Design review of an antibody Fv against an Acinetobacter AlpA family regulator

The target is an AlpA family transcriptional regulator from Acinetobacter, possibly a single domain of it: MQPLRITYNQACELLSVTRDTLRSLPKKDPTFPKAYKFGTTRQSPVYFDYADLLAWHNAQKEKVNGVEVQA

The starting Fv, with heavy (HC) and light (LC) chains each numbered sequentially, is: VH: QVQLVQSGAEVKKPGSSVKVSCKASGGDLDDSLVSWVRQAPGQGLEYLGEVIMIVDEINYNKKFKGRVTITADKSTSTAYMELSSLRSEDTAVYYCARDLIGDEDDPGALAYWGQGTMVTVSS VL: DVVMTQSPLSLPVTLGQPASISCRSSQSYVNSNGITYLNWFQQRPGQSPRRLIYKVSNRDSGVPDRFSGSGSGTDFTLKISRVEAEDVGVYYCMQDDGTTLTFGQGTKLEIK

Modelled complex:
Amino acid sequence: MQPLRITYNQACELLSVTRDTLRSLPKKDPTFPKAYKFGTTRQSPVYFDYADLLAWHNAQKEKVNGVEVQA
Amino acid sequence: QVQLVQSGAEVKKPGSSVKVSCKASGGDLDDSLVSWVRQAPGQGLEYLGEVIMIVDEINYNKKFKGRVTITADKSTSTAYMELSSLRSEDTAVYYCARDLIGDEDDPGALAYWGQGTMVTVSS
Amino acid sequence: DVVMTQSPLSLPVTLGQPASISCRSSQSYVNSNGITYLNWFQQRPGQSPRRLIYKVSNRDSGVPDRFSGSGSGTDFTLKISRVEAEDVGVYYCMQDDGTTLTFGQGTKLEIK
């Protein structure tokens, strides 16, 4: 089954983007999912929620489809 | 490589505050962990605290209880450290240091350092 | 409170000879992930510190292979197999205990 928590690098793999691109996404799009940590140490993993990433991705597909229809 | 450029030297009176800036050059700090460390003249290194930029979390060394305030401004790629109620023993070079956060290599702390900011507290 | 104790505090060395710096923690710490976060730093005269070694034994990028770290529990060692003139400076160990970062006092390495 698909994991609920996606690490930062796993998000890069899932979205086929570099770390630089993933880092830029929240700046370009405020609807991009917010990251979180469970631990307080600097070594604790940074996560995204898988369902949130999928929902965001699907919303991006709707924008692109709308733009193509206009052209 | 992202480089850390700190604000210039400061001379302060006891009881005042100082705010040191740490700006990224050649990149930004959005996914960074920025730590603050000081070094009194002829002395060793002392950790003050950190900001974890990607999740907006701030941790402080308990030793500085309420005197240190760490903030950041993502729009300018700048982290700040403010030390209040200054005393002569706060005379030191203040460094910022950067780490990448939460990745597969699980790196150790304080990978990349700024040039330092001399703060002198004297009457 | 955790105390990191370095030995020696002053280390004069002849060029080309080995050097060894000891770091002892007053309390062992292993993170919940099974890793010990013990780092070594070099501070050359007039410069900012530079990380040499992270997680006990991992050399940072660009650090010459004459530097090596080892140890476990409370006892850790930084070794330089052949000291060069550029190695002059102060060396610090540091432990991340999950709540704070604690540095040793520093070891000043000098060429005789």
């Amino acid at each position: 089954m698909q994991p609920l928590r996606i690490t930062y690098n796993q998000a890069c793999e899932l979205l086929s983007v570099t770390r630089d691109t993933l880092r830029s996404l929240p700046k370009k799009d405020p609807t991009f999912p917010k990251a979180y940590k469970f631990g307080t140490t600097r070594q604790s993993p940074v996560y995204f929620d898988y369902a949130d990433l999928l929902a965001w991705h699907n919303a991006q597909k709707e924008k692109v489809n709308g733009v193509e229809v206009q052209a | 490589q992202v480089q850390l450029v700190q604000s210039g030297a400061e001379v302060k009176k006891p009881g005042s505050s100082v705010k040191v800036s740490c700006k990224a050059s050649g990149g930004d700090l959005d996914d960074s962990l920025v730590s603050w460390v000081r070094q009194a003249p002829g002395q060793g290194l002392e950790y003050l605290g950190e900001v974890i930029m990607i999740v907006d979390e701030i941790n402080y060394n308990k030793k500085f209880k309420g005197r240190v305030t760490i903030t950041a401004d993502k729009s300018t790629s700048t982290a700040y450290m403010e030390l209040s109620s200054l005393r002569s023993e706060d005379t030191a070079v203040y460094y910022c240091a950067r780490d990448l956060i939460g990745d597969e290599d699980d790196p150790g702390a304080l990978a990349y350092w700024g040039q330092g900011t001399m703060v002198t507290v004297s009457s | 409170d955790v105390v990191m104790t370095q030995s020696p505090l002053s280390l004069p060395v002849t060029l080309g000879q080995p050097a060894s710096i000891s770091c002892r923690s007053s309390q062992s710490y292993v993170n919940s992930n099974g890793i010990t976060y013990l780092n070594w730093f070099q501070q050359r005269p007039g410069q900012s510190p530079r990380r040499l070694i992270y997680k006990v034994s991992n050399r940072d990028s660009g650090v010459p292979d004459r530097f090596s770290g080892s140890g476990s529990g409370t006892d850790f060692t930084l070794k330089i197999s052949r000291v060069e003139a550029e190695d002059v400076g102060v060396y610090y160990c540091m432990q991340d205990d999950g709540t704070t970062l604690t540095f040793g006092q520093g070891t000043k390495l000098e060429i005789k």

All structures and binding effects described here are computed predictions, not laboratory measurements.

Predicted affinity goes up for the first variant, which combines HC D31N, L33K, V55I and D103N. The pose shifts, and HC residue 31 trades a salt bridge with target Arg23 for packing against target Tyr8 and a hydrogen bond to target Arg19. Where leucine rested against target Arg42, HC Lys33 hydrogen-bonds to its backbone, despite their like charges. HC Ile55 keeps valine's contacts with target Ala35 and Lys37 and exchanges target Tyr36 for the aliphatic Val46. HC Asn103 gives up a salt bridge with target Arg19 and only grazes target Pro45 and Tyr47. No single replacement can take the credit, and all four are carried forward as the working design.

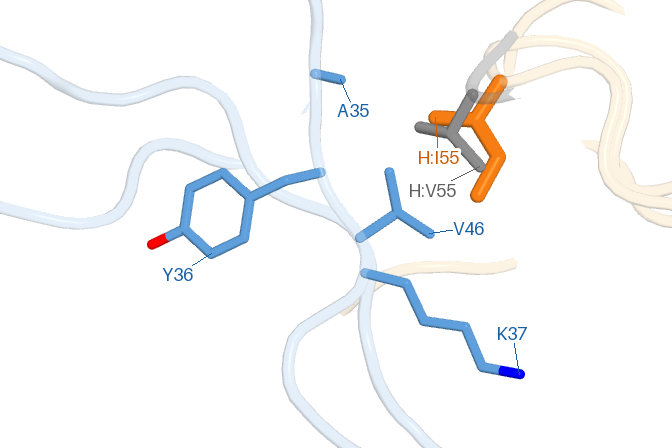
HC V55I beside target Ala35, Tyr36, Lys37 and Val46, with the old side chain gray, the new one orange and target residues blue. Dashes in these pictures mark polar contacts in a single prediction; some don't hold up in repeat predictions, and the text doesn't count them.

For the LC L101F variant, we'd expect binding to be far weaker than the working design's. LC Leu101 in CDR-L3 lies against target Arg42, and with phenylalanine the complex cannot be modelled reliably. The rigid ring may be too bulky for the space beside the arginine, and leucine stays.

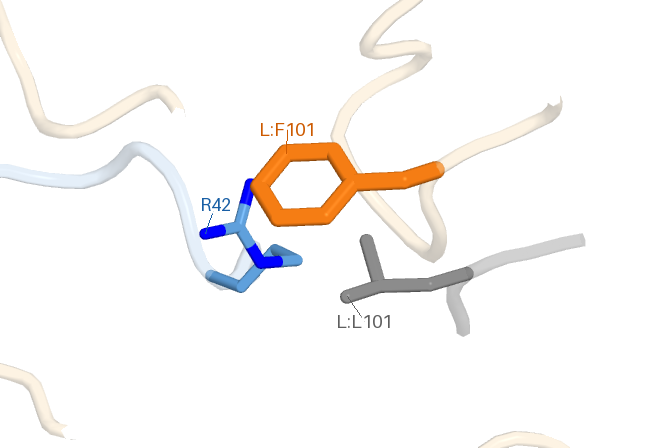
LC L101F beside target Arg42.

With HC E50P and I54V plus LC G98R and L101I, binding is expected to decrease sharply. In the working design, HC Ile54 touches target Tyr8, while target Arg42 forms a salt bridge with HC Glu50, a backbone hydrogen bond with LC Gly98 and a packing contact with LC Leu101. The variant has no dependable pose and is dropped. Removing an acid and adding a positive charge near that arginine is a plausible cause.

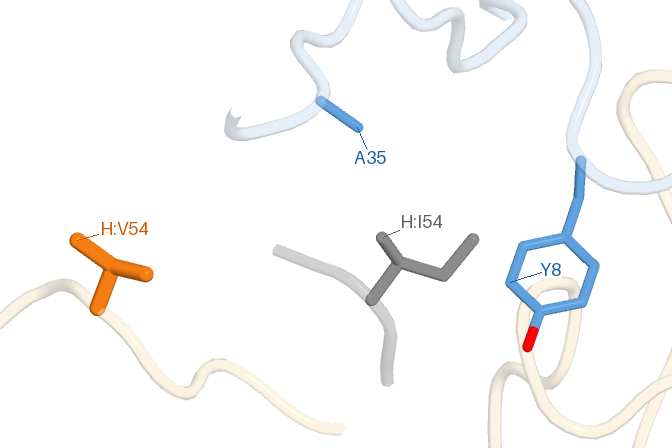
HC I54V laid onto the earlier design's pose, with target Tyr8 and Ala35.

The predicted effect of HC D28S, N31D and K33S with LC Y37F is that binding gets much weaker. In a shifted pose, HC Ser28 loses aspartate's salt bridge with target Arg19, HC residue 31 moves from target Tyr8 and Arg19 to Arg23, and HC Ser33 touches target Arg42 without lysine's hydrogen bond. LC Phe37 meets target Gln43 as tyrosine did. The unchanged HC Asp30 also loses its salt bridge with target Arg23, so poorer charge pairing along CDR-H1 may be responsible. None of these replacements is kept.

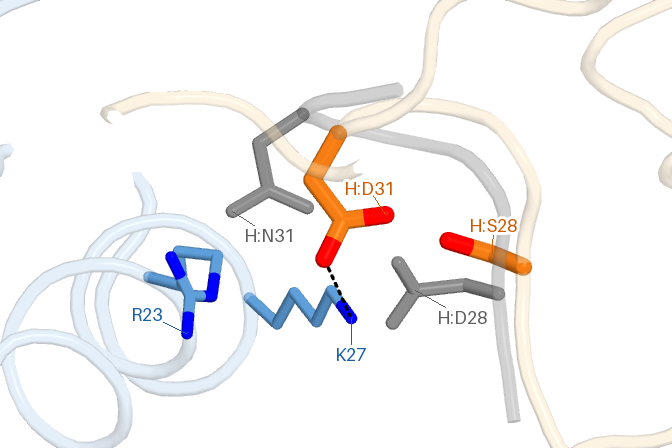
HC N31D and D28S near target Arg23 and Lys27, with the old binder laid onto the new pose.

For the variant with HC D30R, E50D and G102V plus LC Y29D, the modelled interface binds far worse. Beforehand, HC Asp30 and Glu50 pair with target Arg23 and Arg42 respectively, HC Gly102 skims the surface around target Val46, and LC Tyr29 hydrogen-bonds to target Gln43. No trustworthy structure emerges, and the set is discarded. Reversing a charge opposite target Arg23 could cause repulsion, and a shorter acid may not reach target Arg42.

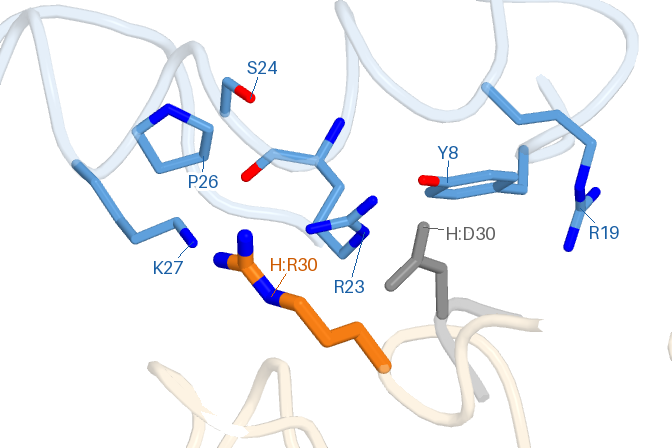
HC D30R laid onto the earlier design's pose, with target residues including Tyr8, Arg19, Arg23 and Lys27.

HC D28T underperforms the working design in predicted binding. HC Asp28 forms a salt bridge with target Arg19, although it also sits near the like-charged target Asp20. Threonine only brushes target Arg23 and Lys27, the pose moves, and HC Asp30 loses its hold on target Tyr8 and Arg23. New contacts elsewhere apparently do not repay the lost charge pairing, so aspartate stays.

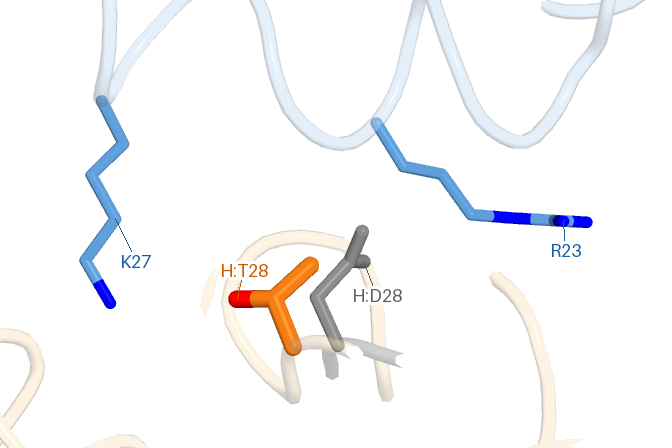
HC D28T near target Arg23 and Lys27, with the old binder laid onto the new pose.

Predicted affinity for HC D28S alone goes down steeply, and it is not kept. Like threonine, serine cannot replace the salt bridge to target Arg19, which suggests that the charge matters. The variant cannot be placed with confidence, so contacts do not explain why serine costs more.

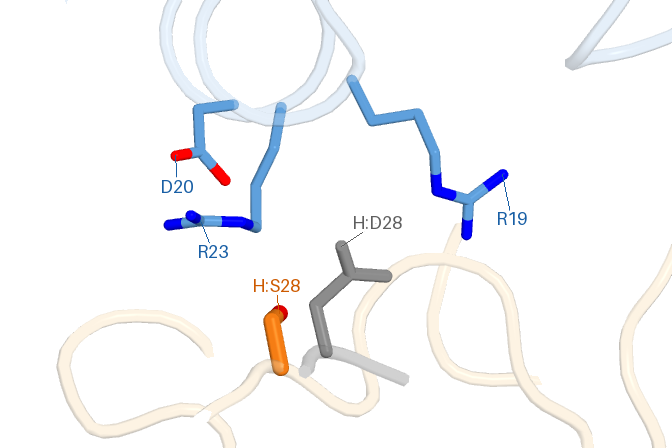
HC D28S laid onto the earlier design's pose, with target Arg19, Asp20 and Arg23.

For HC I52L with LC Y29S, Y37R and G98Y, we'd expect much weaker binding than the working design's. HC Ile52 has only marginal contact with target Lys37 and Val46, but LC Tyr29 and Tyr37 both engage target Gln43, and LC Gly98 bonds backbone to backbone with target Arg42. The variant yields no reliable pose and is set aside. Losing the tyrosines, adding positive charge and crowding a glycine site could each disturb the fit around this target loop.

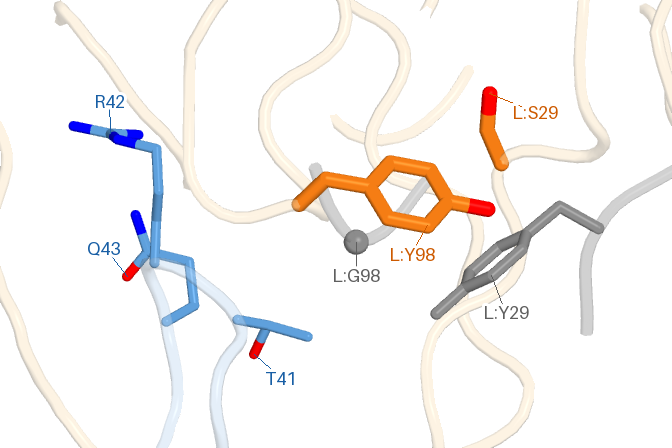
LC G98Y and Y29S beside target Thr41, Arg42 and Gln43.

Once HC N31Y, E50D and E57T are combined with LC L101V, binding is expected to fall a long way. The replacements affect HC Asn31's contacts with target Tyr8 and Arg19, remove the acid that pairs with target Lys37, and shorten HC Glu50 and LC Leu101 around target Arg42. Lost reach and charge are reasonable suspects, but there is no credible pose to check them against. The working design is unchanged.

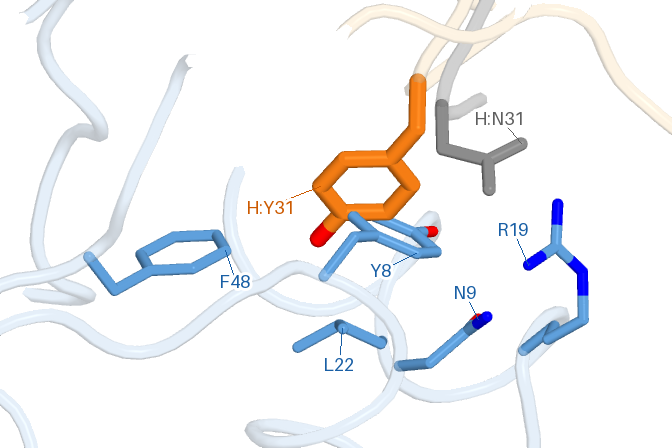
HC N31Y laid onto the earlier design's pose, with target Tyr8, Asn9, Arg19, Leu22 and Phe48.

The computed effect of HC D28E is weaker binding. Glutamate keeps the charge but pairs with target Arg23 instead of Arg19, while HC Asp30 loses its own salt bridge with that Arg23 and its contact with target Tyr8. The longer acid seems to compete with its neighbour, implying that length matters here as well as charge. Aspartate is retained.

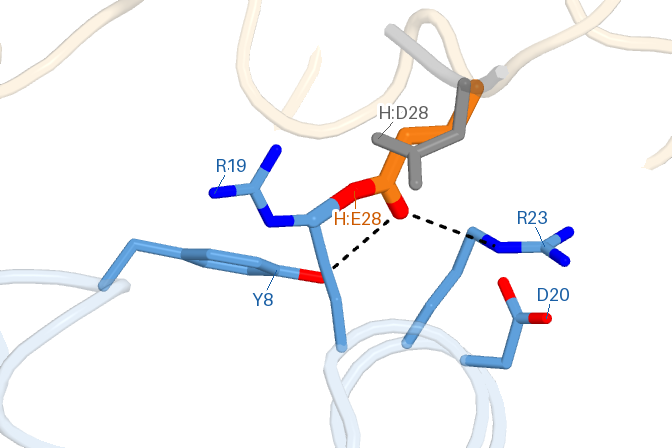
HC D28E with target Tyr8, Arg19, Asp20 and Arg23.

For the HC D30S, N31D, E57T and N103D variant, the interface is predicted to bind far worse. HC Asp30 and Glu57 supply salt bridges to target Arg23 and Lys37, and both acids are removed. New acids replace HC Asn31, beside target Tyr8 and Arg19, and HC Asn103, which hardly reaches the target. The pose is too uncertain to interpret, and the set is dropped. Since net charge is unchanged, the placement of the acids probably matters more than their total.

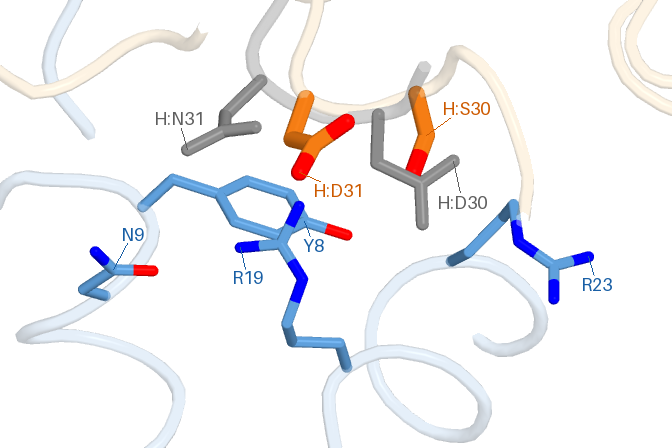
HC N31D and D30S laid onto the earlier design's pose, with target Tyr8, Asn9, Arg19 and Arg23.

HC N31D on its own outperforms the working design in predicted binding by a wide margin. Asparagine touches target Tyr8 and hydrogen-bonds to target Arg19. Aspartate nestles against target Tyr8, Arg19 and Arg23, making both a salt bridge and a backbone hydrogen bond with that Arg19. Its neighbours change partners: HC Asp28 leaves target Arg19 for Arg23 and Lys27, while HC Asp30 leaves target Tyr8 and moves its salt bridge from target Arg23 to Lys27. The acidic loop now complements the basic face of a target helix, which probably explains the gain.

This replacement restores the starting residue and joins the working design. It also appears in two earlier combinations that fare badly, showing how companion replacements can mask a favorable one.

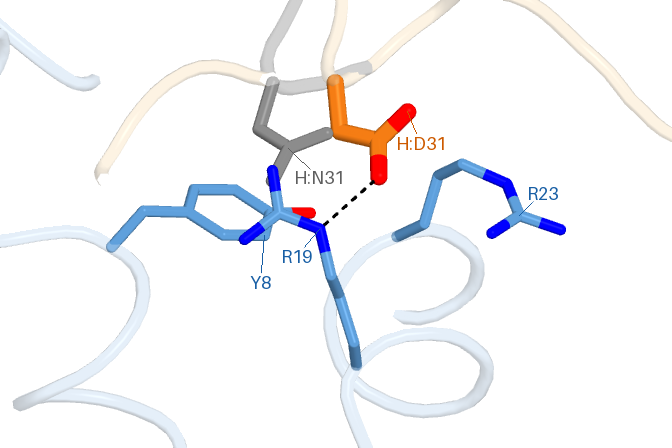
HC N31D near target Tyr8, Arg19 and Arg23, with the old binder laid onto the new pose.

Predicted affinity for the HC I54V variant goes down. HC Ile54 in CDR-H2 spans target Tyr8 and Ala35, whereas valine, one carbon smaller, reaches only the alanine. Lost hydrophobic packing against the ring is the likely cost, and isoleucine stays.

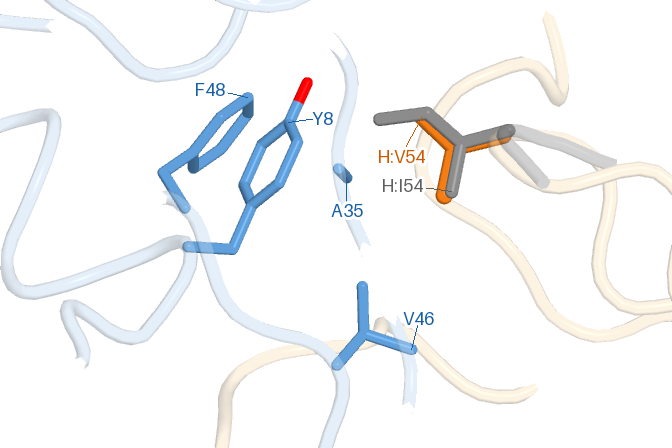
HC I54V with target Tyr8, Ala35, Val46 and Phe48.

For HC D30P, we'd expect binding to be much weaker than the working design's. Proline still rests against target Arg23 but cannot form aspartate's salt bridge with target Lys27, and HC Asp28 loses its bridge to target Arg23. The missing charge, perhaps along with a more constrained CDR-H1 backbone, could account for the drop. Proline is not adopted.

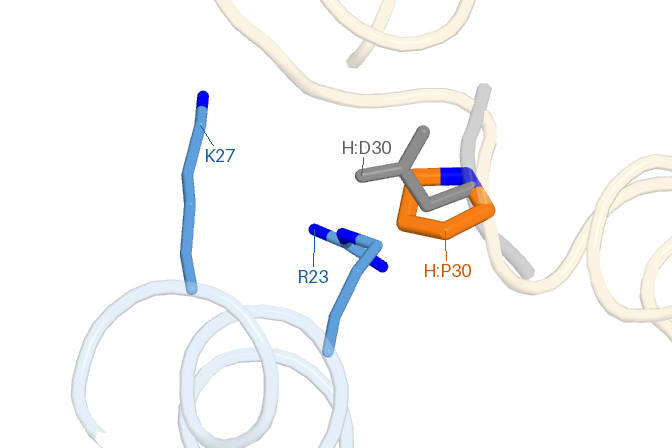
HC D30P beside target Arg23 and Lys27.

With HC D31G, E50M, I52L and P107A, binding is expected to decrease greatly. The set removes the acids that pair with target Arg19 and Arg42, alters the light touch of HC Ile52 on target Lys37 and Val46, and replaces the CDR-H3 proline lying against target Gln43. The lost salt bridges are plausible causes, though the variant has no convincing pose and the effects cannot be separated. It is not carried forward.

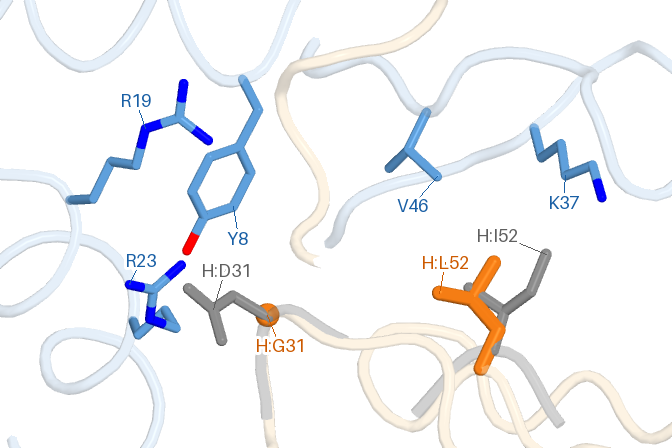
HC D31G and I52L with target Tyr8, Arg19, Arg23, Lys37 and Val46.

The best design overall is the working design with HC Asp31 restored: VH: QVQLVQSGAEVKKPGSSVKVSCKASGGDLDDSKVSWVRQAPGQGLEYLGEVIMIIDEINYNKKFKGRVTITADKSTSTAYMELSSLRSEDTAVYYCARDLIGNEDDPGALAYWGQGTMVTVSS VL: DVVMTQSPLSLPVTLGQPASISCRSSQSYVNSNGITYLNWFQQRPGQSPRRLIYKVSNRDSGVPDRFSGSGSGTDFTLKISRVEAEDVGVYYCMQDDGTTLTFGQGTKLEIK

It differs from the start by HC L33K, V55I and D103N, has a confidently modelled interface, and is predicted to bind far better. None of the three is tested alone, so the gain belongs to them as a group.

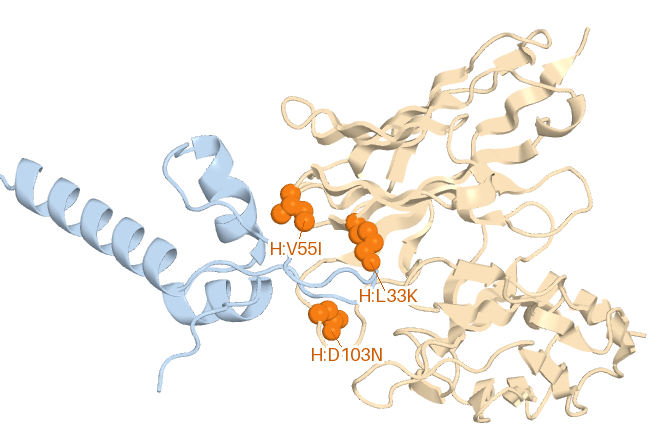
The whole final complex, with the target pale blue, the binder pale orange and side chains that differ from the start as orange spheres.

Against this target, the predictions favor aspartates at HC 28, 30 and 31, facing the helix that carries target Arg19, Arg23 and Lys27. Single replacements support each: aspartate is preferred to serine, threonine and glutamate at HC 28 (all compared with HC Asn31 present), to proline at HC 30, and to asparagine at HC 31. They also favor aliphatic side chains of the proper size, with HC Ile54 long enough to reach target Tyr8, and leucine rather than phenylalanine at LC 101 beside target Arg42.

The remaining preferences rest on modelled contacts and combined variants, so they are less certain. Target Arg42 is held by the acids HC Glu50 and LC Asp96, with hydrogen bonds to its backbone from HC Lys33 and LC Gly98. Target Gln43 sits against the rings of LC Tyr37 and HC Pro107. Hydrophobic HC Ile55 covers target Ala35 and Val46, and acidic HC Glu57 pairs with target Lys37. The predictions argue against neutralizing or reversing these acids, changing their length, trimming the hydrophobic contact with target Tyr8, or adding bulk around target Arg42.